# Tuning a nanobody against an AraC family ligand-binding domain

An arginine projects from a helical face of the target, an AraC family ligand binding domain-containing protein from Actinomycetes. It offers a binder both a positively charged tip and a long stalk to lean against. Here we change a nanobody modelled at this face and compare each candidate with the best design so far. Every structure and outcome is a computer's prediction, and none comes from an experiment.

Target sequence: MPGGPQIRAWRPPLDGVAEVLHARFGEHAYPMHAHDTWTVLLVDDGAVRYDLDRHERGAFGDLVTLLPPRVPHNGTAARPGGFRKRVLYLEPALLPPRLIGAAVDTPAITDEPLHRLVSSVHKLVRTPGDEAAAEGMLALAVERLRVRLGDRAEAGW

Starting nanobody: QVQLQESGGGLVQTGGSLRLSCKASGRDISIGHAAWSRQAPGKQREFVASISASGDYTYYSGSVKGRFTVSRDNAKETVYLQMNDLKPEDSAVYYCAAEIRRLSGTMSEISIYWGRGTQVTVSS

The two are predicted to dock like this:
């Protein structure tokens, strides 16, 4: 691994996406912080350990991790050799704020079609001209997130 | 070996209808999530419609909602775009992009493929 992190962040011309982050970290640890956005996290290599609302969690391979806005979290490599991640930072309005509790309670989602959709958005936003297809895939991903979080919120009560 | 192929484009009068098809070809493959986009000369490529792998979710751009319908036939590994009440501003090359899963092996391999496009021309 190089001595410092390898980070690429940009604002794609894609409504609803505030920022895209592609990064590889070695032994880096993130201090506790919060975002104004929903964070949709994929960990493609390695694993991330993080604290969310006083609970320790893991993010790795098959999981889609959804971190809600304005709830503090940290992150560190859970395995030697670091980790590689891809993140969509979504505008808050894309998901209803009433779903924040469900995301705090169970941020990790095992859902292969959702993982595939999020991965497809990442692939499409890397290439100028492919954003129109990315828009379509993002819309499907947001709807699936809404359904998955909505089901959890209803089951809680 | 794996290809997406659009068909069904052509010349049609204002108010007419066309049905576009996007068919995946290859052995032991399936189409996952798919999206239709279009590009008119001198304009940026724009989103038209998308459909989930199961068909349970669809999404449309505002300019086509109510006139176009995206659908799929998973037995034929084909995604369709039914275009009704066509207008001259719908004239464009229509492109299909889709996830294609290869079914052989223990790990599914999924890549995004694009078709070559099909021309739709709507005359006055």
């Amino acid at each position: 691994m190089p001595g410092g992190p390898q980070i690429r962040a940009w604002r794609p011309p894609l409504d609803g996406v505030a920022e895209v982050l592609h990064a590889r970290f070695g032994e880096h640890a993130y201090p506790m912080h919060a975002h104004d956005t929903w964070t949709v996290l994929l960990v493609d290599d390695g694993a991330v350990r993080y604290d969310l609302d006083r609970h320790e969690r893991g993010a790795f391979g098959d999981l889609v991790t959804l971190l809600p806005p304005r709830v503090p979290h940290n992150g560190t490599a859970a395995r030697p050799g670091g980790f590689r991640k891809r993140v969509l930072y979504l505008e808050p309005a894309l998901l209803p704020p009433r779903l924040i509790g469900a995301a705090v309670d169970t941020p990790a989602i095992t859902d292969e079609p959702l993982h595939r959709l999020v991965s497809s958005v990442h692939k499409l936003v890397r290439t100028p001209g492919d954003e129109a297809a990315a828009e379509g895939m993002l819309a499907l991903a947001v709807e699936r997130l809404r359904v998955r979080l909505g089901d959890r919120a209803e089951a809680g009560w | 070996q794996v290809q997406l192929q659009e068909s069904g484009g052509g010349l049609v009068q204002t108010g007419g209808s066309l049905r576009l098809s996007c068919k995946a070809s290859g052995r032991d493959i399936s189409i996952g999530h798919a999206a239709w986009s279009r590009q008119a000369p001198g304009k940026q490529r724009e989103f038209v419609a998308s459909i989930s792998a199961s068909g349970d979710y669809t999404y449309y751009s505002g300019s086509v909602k109510g006139r176009f319908t995206v659908s799929r036939d998973n037995a034929k590994e084909t995604v369709y775009l039914q275009m009704n009440d066509l207008k001259p501003e719908d004239s464009a090359v229509y492109y299909c992009a889709a996830e294609i899963r290869r079914l052989s092996g223990t790990m599914s391999e999924i890549s995004i493929y694009w078709g070559r496009g099909t021309q739709v021309t709507v005359s006055s």

Numbering runs sequentially along each chain, without an antibody scheme.

At the start, the nanobody's CDR3 loop meets that arginine, target Arg116, through Glu99, Arg101 and Ile110. CDR1 places His33 against a hydrophobic patch, while CDR2 and framework Phe47 lie along the target helix that carries Gly136.

## Y59I/E99Q

Predicted affinity decreases with Y59I/E99Q. In CDR2, Ile59 keeps the tyrosine's contact with target Ala139 and adds Leu140. Gln99 still hydrogen-bonds to target Ser120, but trades the salt bridge with Arg116 for a hydrogen bond to its backbone. The lost charge pairing is a plausible cost, though either change could be responsible.

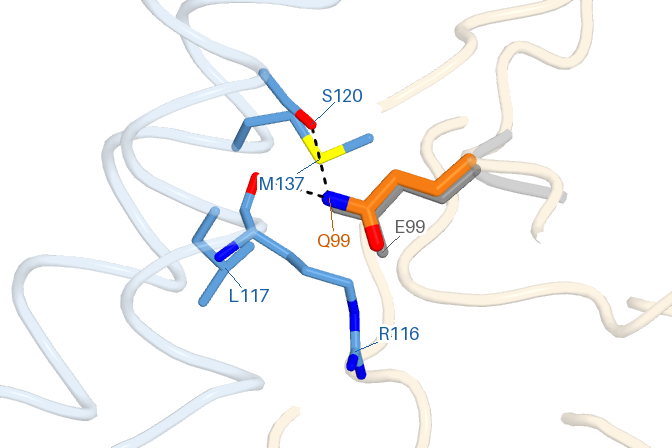
E99Q near target Arg116 and Ser120, with the old side chain in gray, the new one in orange and target residues in blue. These views use one predicted model apiece and draw its polar contacts as dashes; the description keeps to bonds found in a majority of the models.

## Y59L

Y59L badly underperforms the starting design in silico. Tyr59 rests on target Ala139, and with leucine there the nanobody has no reliable placement. A flat ring may cover this small side chain better than a branched group does, but that contact hardly explains so large a drop.

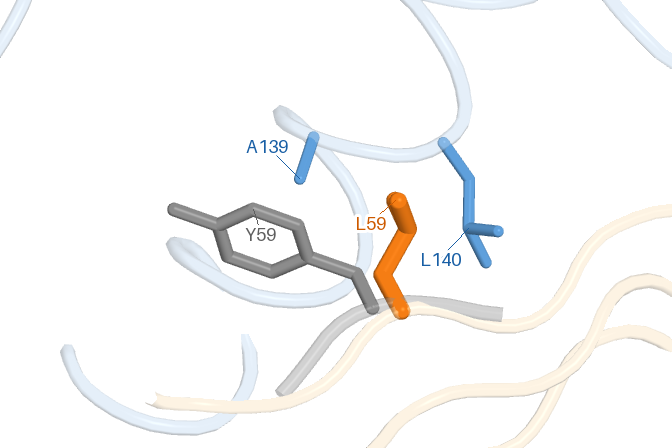
Y59L beside target Ala139 and Leu140.

## H33A/E99L

The H33A/E99L candidate is predicted to bind far more weakly. His33 normally touches target Pro113, Leu117, Met137 and Leu140, while Glu99 engages Arg116 and Ser120. Alanine offers less surface, and a leucine side chain can make neither a salt bridge nor a hydrogen bond. No convincing complex emerges, and the two effects cannot be separated.

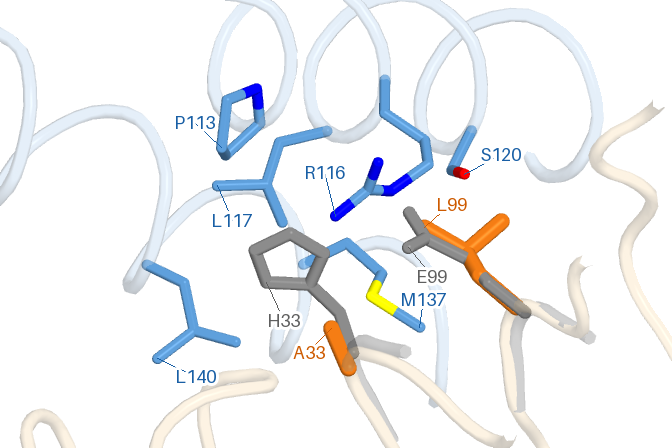
H33A/E99L laid onto the earlier pose, near target Arg116, Leu117, Ser120 and Met137.

## S50D/A53Q

S50D/A53Q is expected to reduce affinity sharply. In CDR2, Ser50 sits against target Gly136 and Leu140 and hydrogen-bonds to the glycine's backbone, whereas Ala53 only grazes Arg116. Glycine leaves a helix backbone open to close approach, so a charged aspartate may fit poorly here. The new placement is uncertain, however, and Gln53 may contribute.

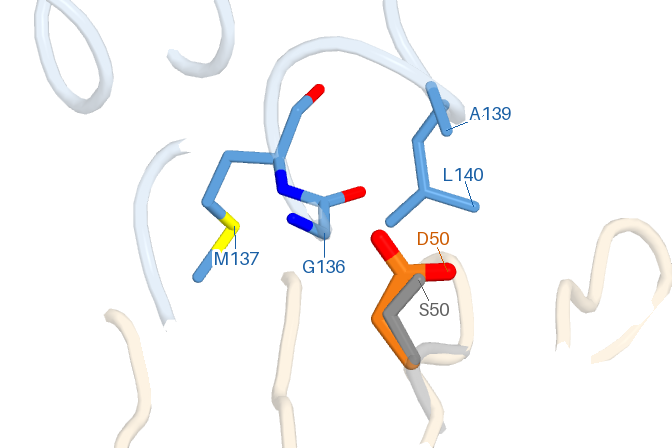
S50D overlaid on the earlier pose, by target Gly136 and Leu140.

## H33L

H33L is predicted to be harmful. Leucine might seem suited to the hydrophobic patch beneath the histidine, yet the nanobody adopts a different pose, with Leu33 against the target's Tyr30, Pro31 and its own His33. Hydrophobicity alone seems insufficient to hold this CDR1 position at the original site.

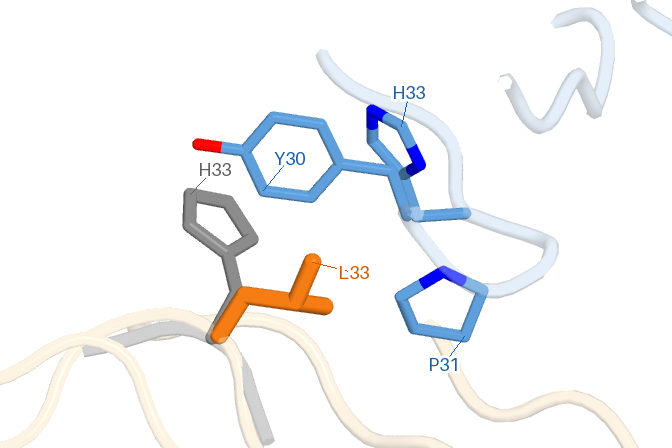
H33L near target Tyr30, Pro31 and His33, with the old binder laid onto the new pose.

## S50N/E99P

With S50N/E99P, predicted affinity decreases steeply. Asparagine adds bulk where Ser50 meets target Gly136. Proline removes the carboxylate that engages target Arg116 and Ser120, and it constrains the CDR3 backbone. Either could explain why the modelled complex fails to settle.

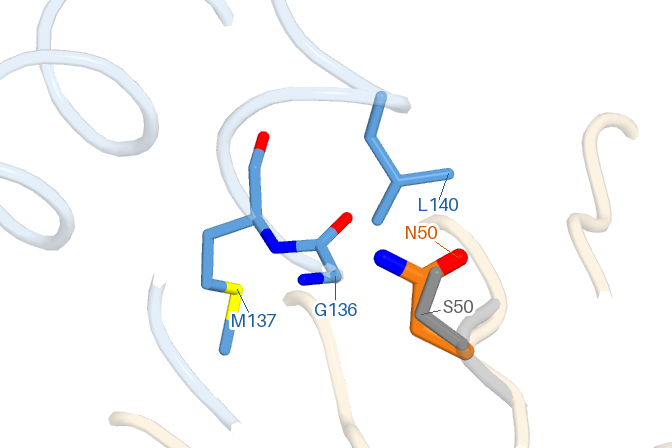
S50N superimposed on the earlier pose, with target Gly136, Met137 and Leu140.

## A34I/S50K

A34I/S50K underperforms by a wide margin in silico. Ala34 in CDR1 only brushes target Met137, while lysine puts a long, charged chain where serine fits closely against Gly136. Crowding is a reasonable guess, but with two changes and no trustworthy pose it remains a guess.

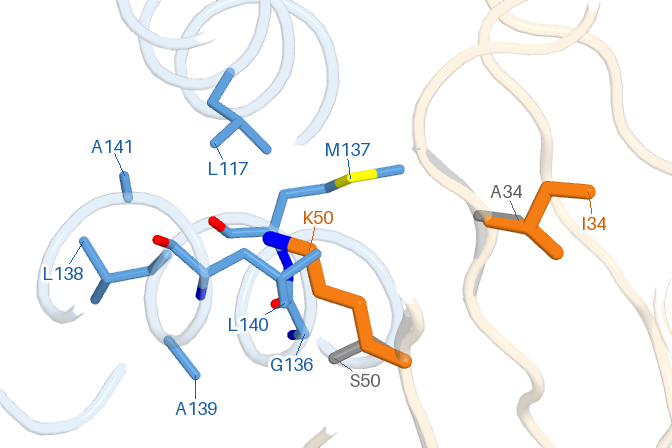
A34I/S50K laid onto the earlier pose, around target Gly136, Met137 and Leu140.

## S50P

On its own, S50P is predicted to be very harmful. Pro50 still lies against target Gly136 and Leu140, but has no hydroxyl to bond with the glycine's backbone. Other contacts shift too, with the nanobody's Phe47 leaving target Ala132. Together with the earlier replacements, this suggests that position 50 needs both small size and a hydrogen-bond donor.

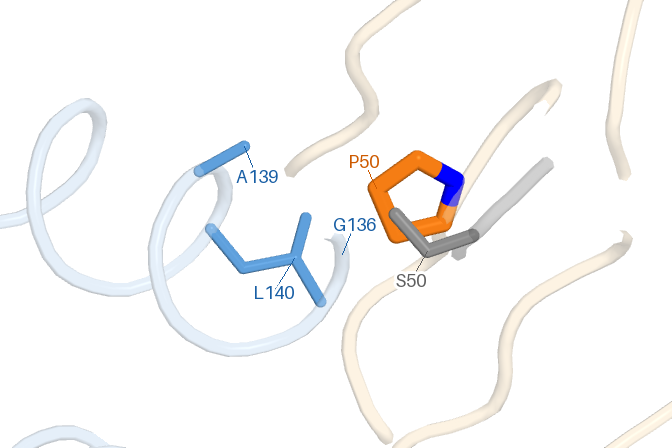
S50P facing target Gly136, Ala139 and Leu140.

## R101Q

R101Q is predicted to be harmless, though it brings no gain. Arg101 forms a salt bridge with target Glu112 but also sits near the positive Arg116, and glutamine scarcely reaches either. Losing an attraction and a repulsion together may cancel out. The starting design remains the best design so far.

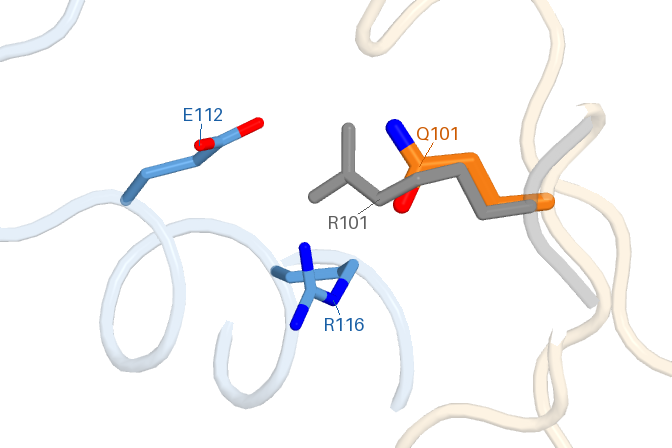
R101Q with target Glu112 and Arg116.

## H33Y/I112L

Much weaker binding is predicted for H33Y/I112L. Tyrosine brings a larger ring to the patch around target Leu117 and Met137, and leucine reshapes the CDR3 side chain that meets target Leu124. Either might spoil the fit, but the complex is too uncertain to show which.

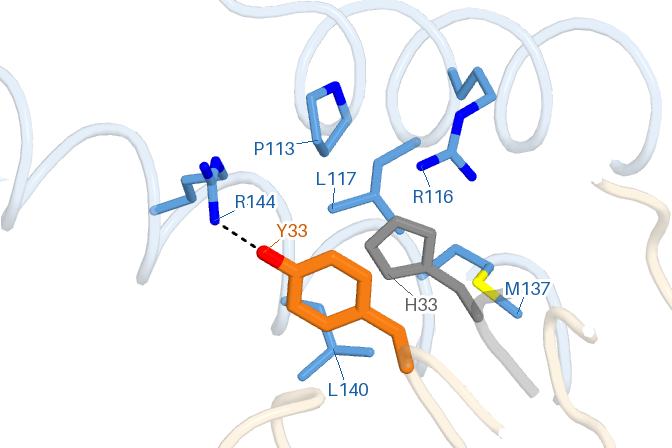
H33Y among target Pro113, Arg116, Leu117, Met137 and Leu140.

## A35Q

A35Q is expected to reduce affinity greatly. Ala35 in CDR1 makes only glancing contact with target Ala133 and Met137, and the glutamine version cannot be placed with confidence. Light contact need not mean spare room, and this gap may hold little more than a methyl group.

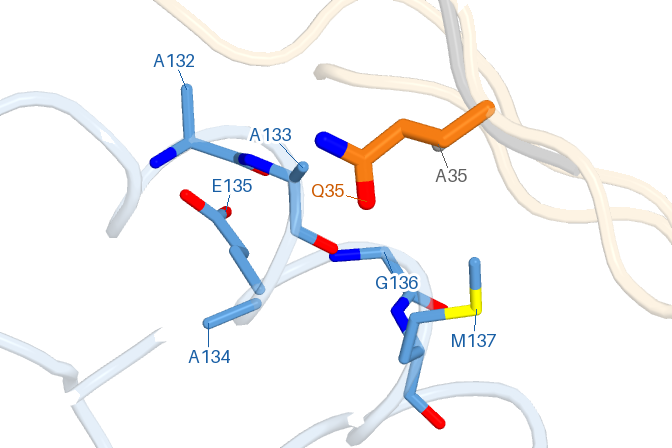
A35Q overlaid on the earlier pose, beside target Ala133 and Met137.

## I112T

Predicted affinity falls a long way with I112T. Ile112 makes a hydrophobic contact with target Leu124. Threonine is similarly branched but smaller and polar, and it yields no dependable pose. The leucine probably needs a fully nonpolar partner.

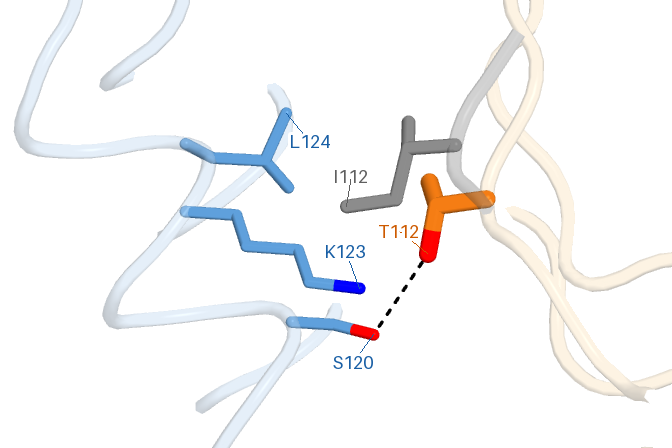
I112T near target Ser120, Lys123 and Leu124.

## I112Y

I112Y also underperforms heavily in silico. With a bulky ring replacing the isoleucine against target Leu124, the placement again becomes doubtful. Since smaller and larger residues both fare poorly, as does the candidate containing Leu112, shape appears to matter here as well as hydrophobicity.

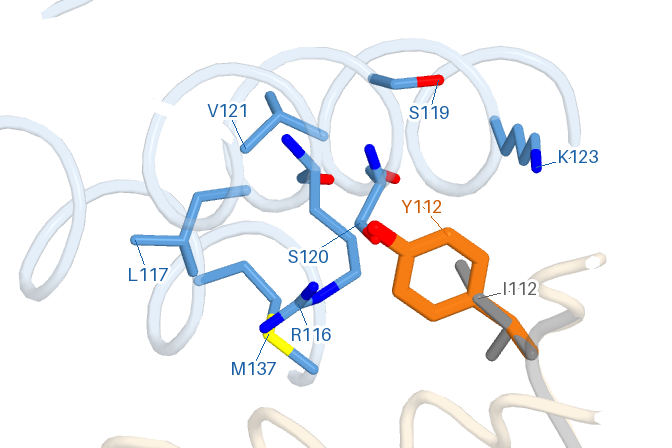
I112Y laid onto the earlier pose, near target Arg116, Ser120 and Lys123.

## H33N/M107Y

H33N/M107Y outperforms the starting design in silico. Asn33 keeps the histidine's contacts with target Leu117 and Met137 but gives up Pro113 and Leu140. Elsewhere, the nanobody's Tyr57 gains contact with target Arg144, and Glu99 settles against Ser120. Neither methionine nor tyrosine at CDR3 position 107 touches the target consistently. A compact polar residue at 33 may help the surfaces seat, but neither change is tested alone. Both carry forward in the best design so far.

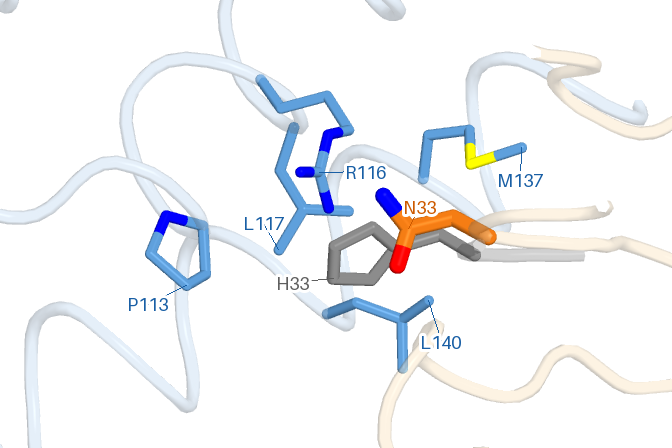
H33N beside target Arg116, Leu117 and Met137.

## I110V

Added to H33N/M107Y, I110V leaves predicted affinity about the same. The shorter valine loses contact with target Arg116, while its backbone keeps a hydrogen bond to target Lys123. The side-chain contact thus seems dispensable, but nothing is gained by removing it, and Ile110 stays.

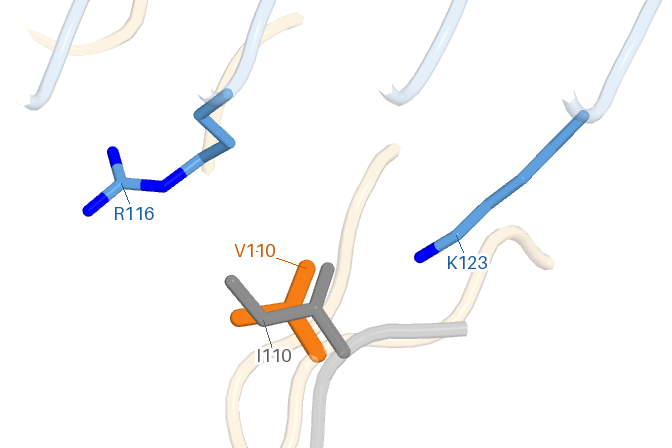
I110V with target Arg116 and Lys123.

## N33D

With N33D, the nanobody is predicted to bind more tightly than the best design so far. Aspartate is close to asparagine in shape and preserves the contacts with target Leu117 and Met137, while its negative charge adds a salt bridge to Arg116. That arginine now pairs with both Asp33 and Glu99, which probably explains the gain. The change is kept.

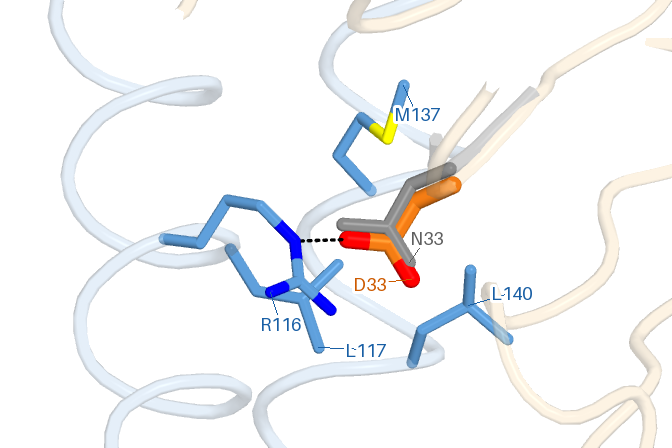
N33D near target Arg116, Leu117 and Met137.

## The final design and what the target wants

The best design overall carries H33D/M107Y relative to the start. It far outperforms the starting nanobody in silico, and its interface is modelled with confidence.

Final sequence: QVQLQESGGGLVQTGGSLRLSCKASGRDISIGDAAWSRQAPGKQREFVASISASGDYTYYSGSVKGRFTVSRDNAKETVYLQMNDLKPEDSAVYYCAAEIRRLSGTYSEISIYWGRGTQVTVSS

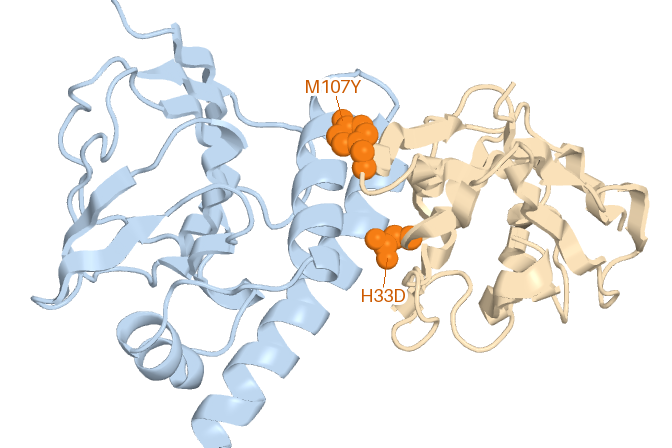
The whole final complex, with the target in pale blue, the binder in pale orange and the changed side chains, Asp33 and Tyr107, as orange spheres.

The predictions favor acidic side chains around target Arg116. Binder position 33 does best with a compact aspartate that also touches Leu117 and Met137, and every candidate that gives up Glu99 fares worse, although always alongside another change.

Along the helix bearing target Gly136, they favor a small hydrogen-bonding serine at binder position 50, alanine at 35 and tyrosine at 59. Target Leu124 is best met by isoleucine at 112. The binder's Phe47, Tyr57 and Trp114 add aromatic contacts but go untested, while positions 101 and 110 tolerate the changes tried.

The changes to avoid, according to these predictions, are those that add bulk at 35, remove the hydroxyl at 50, put leucine at 33 or 59, or alter the shape of Ile112.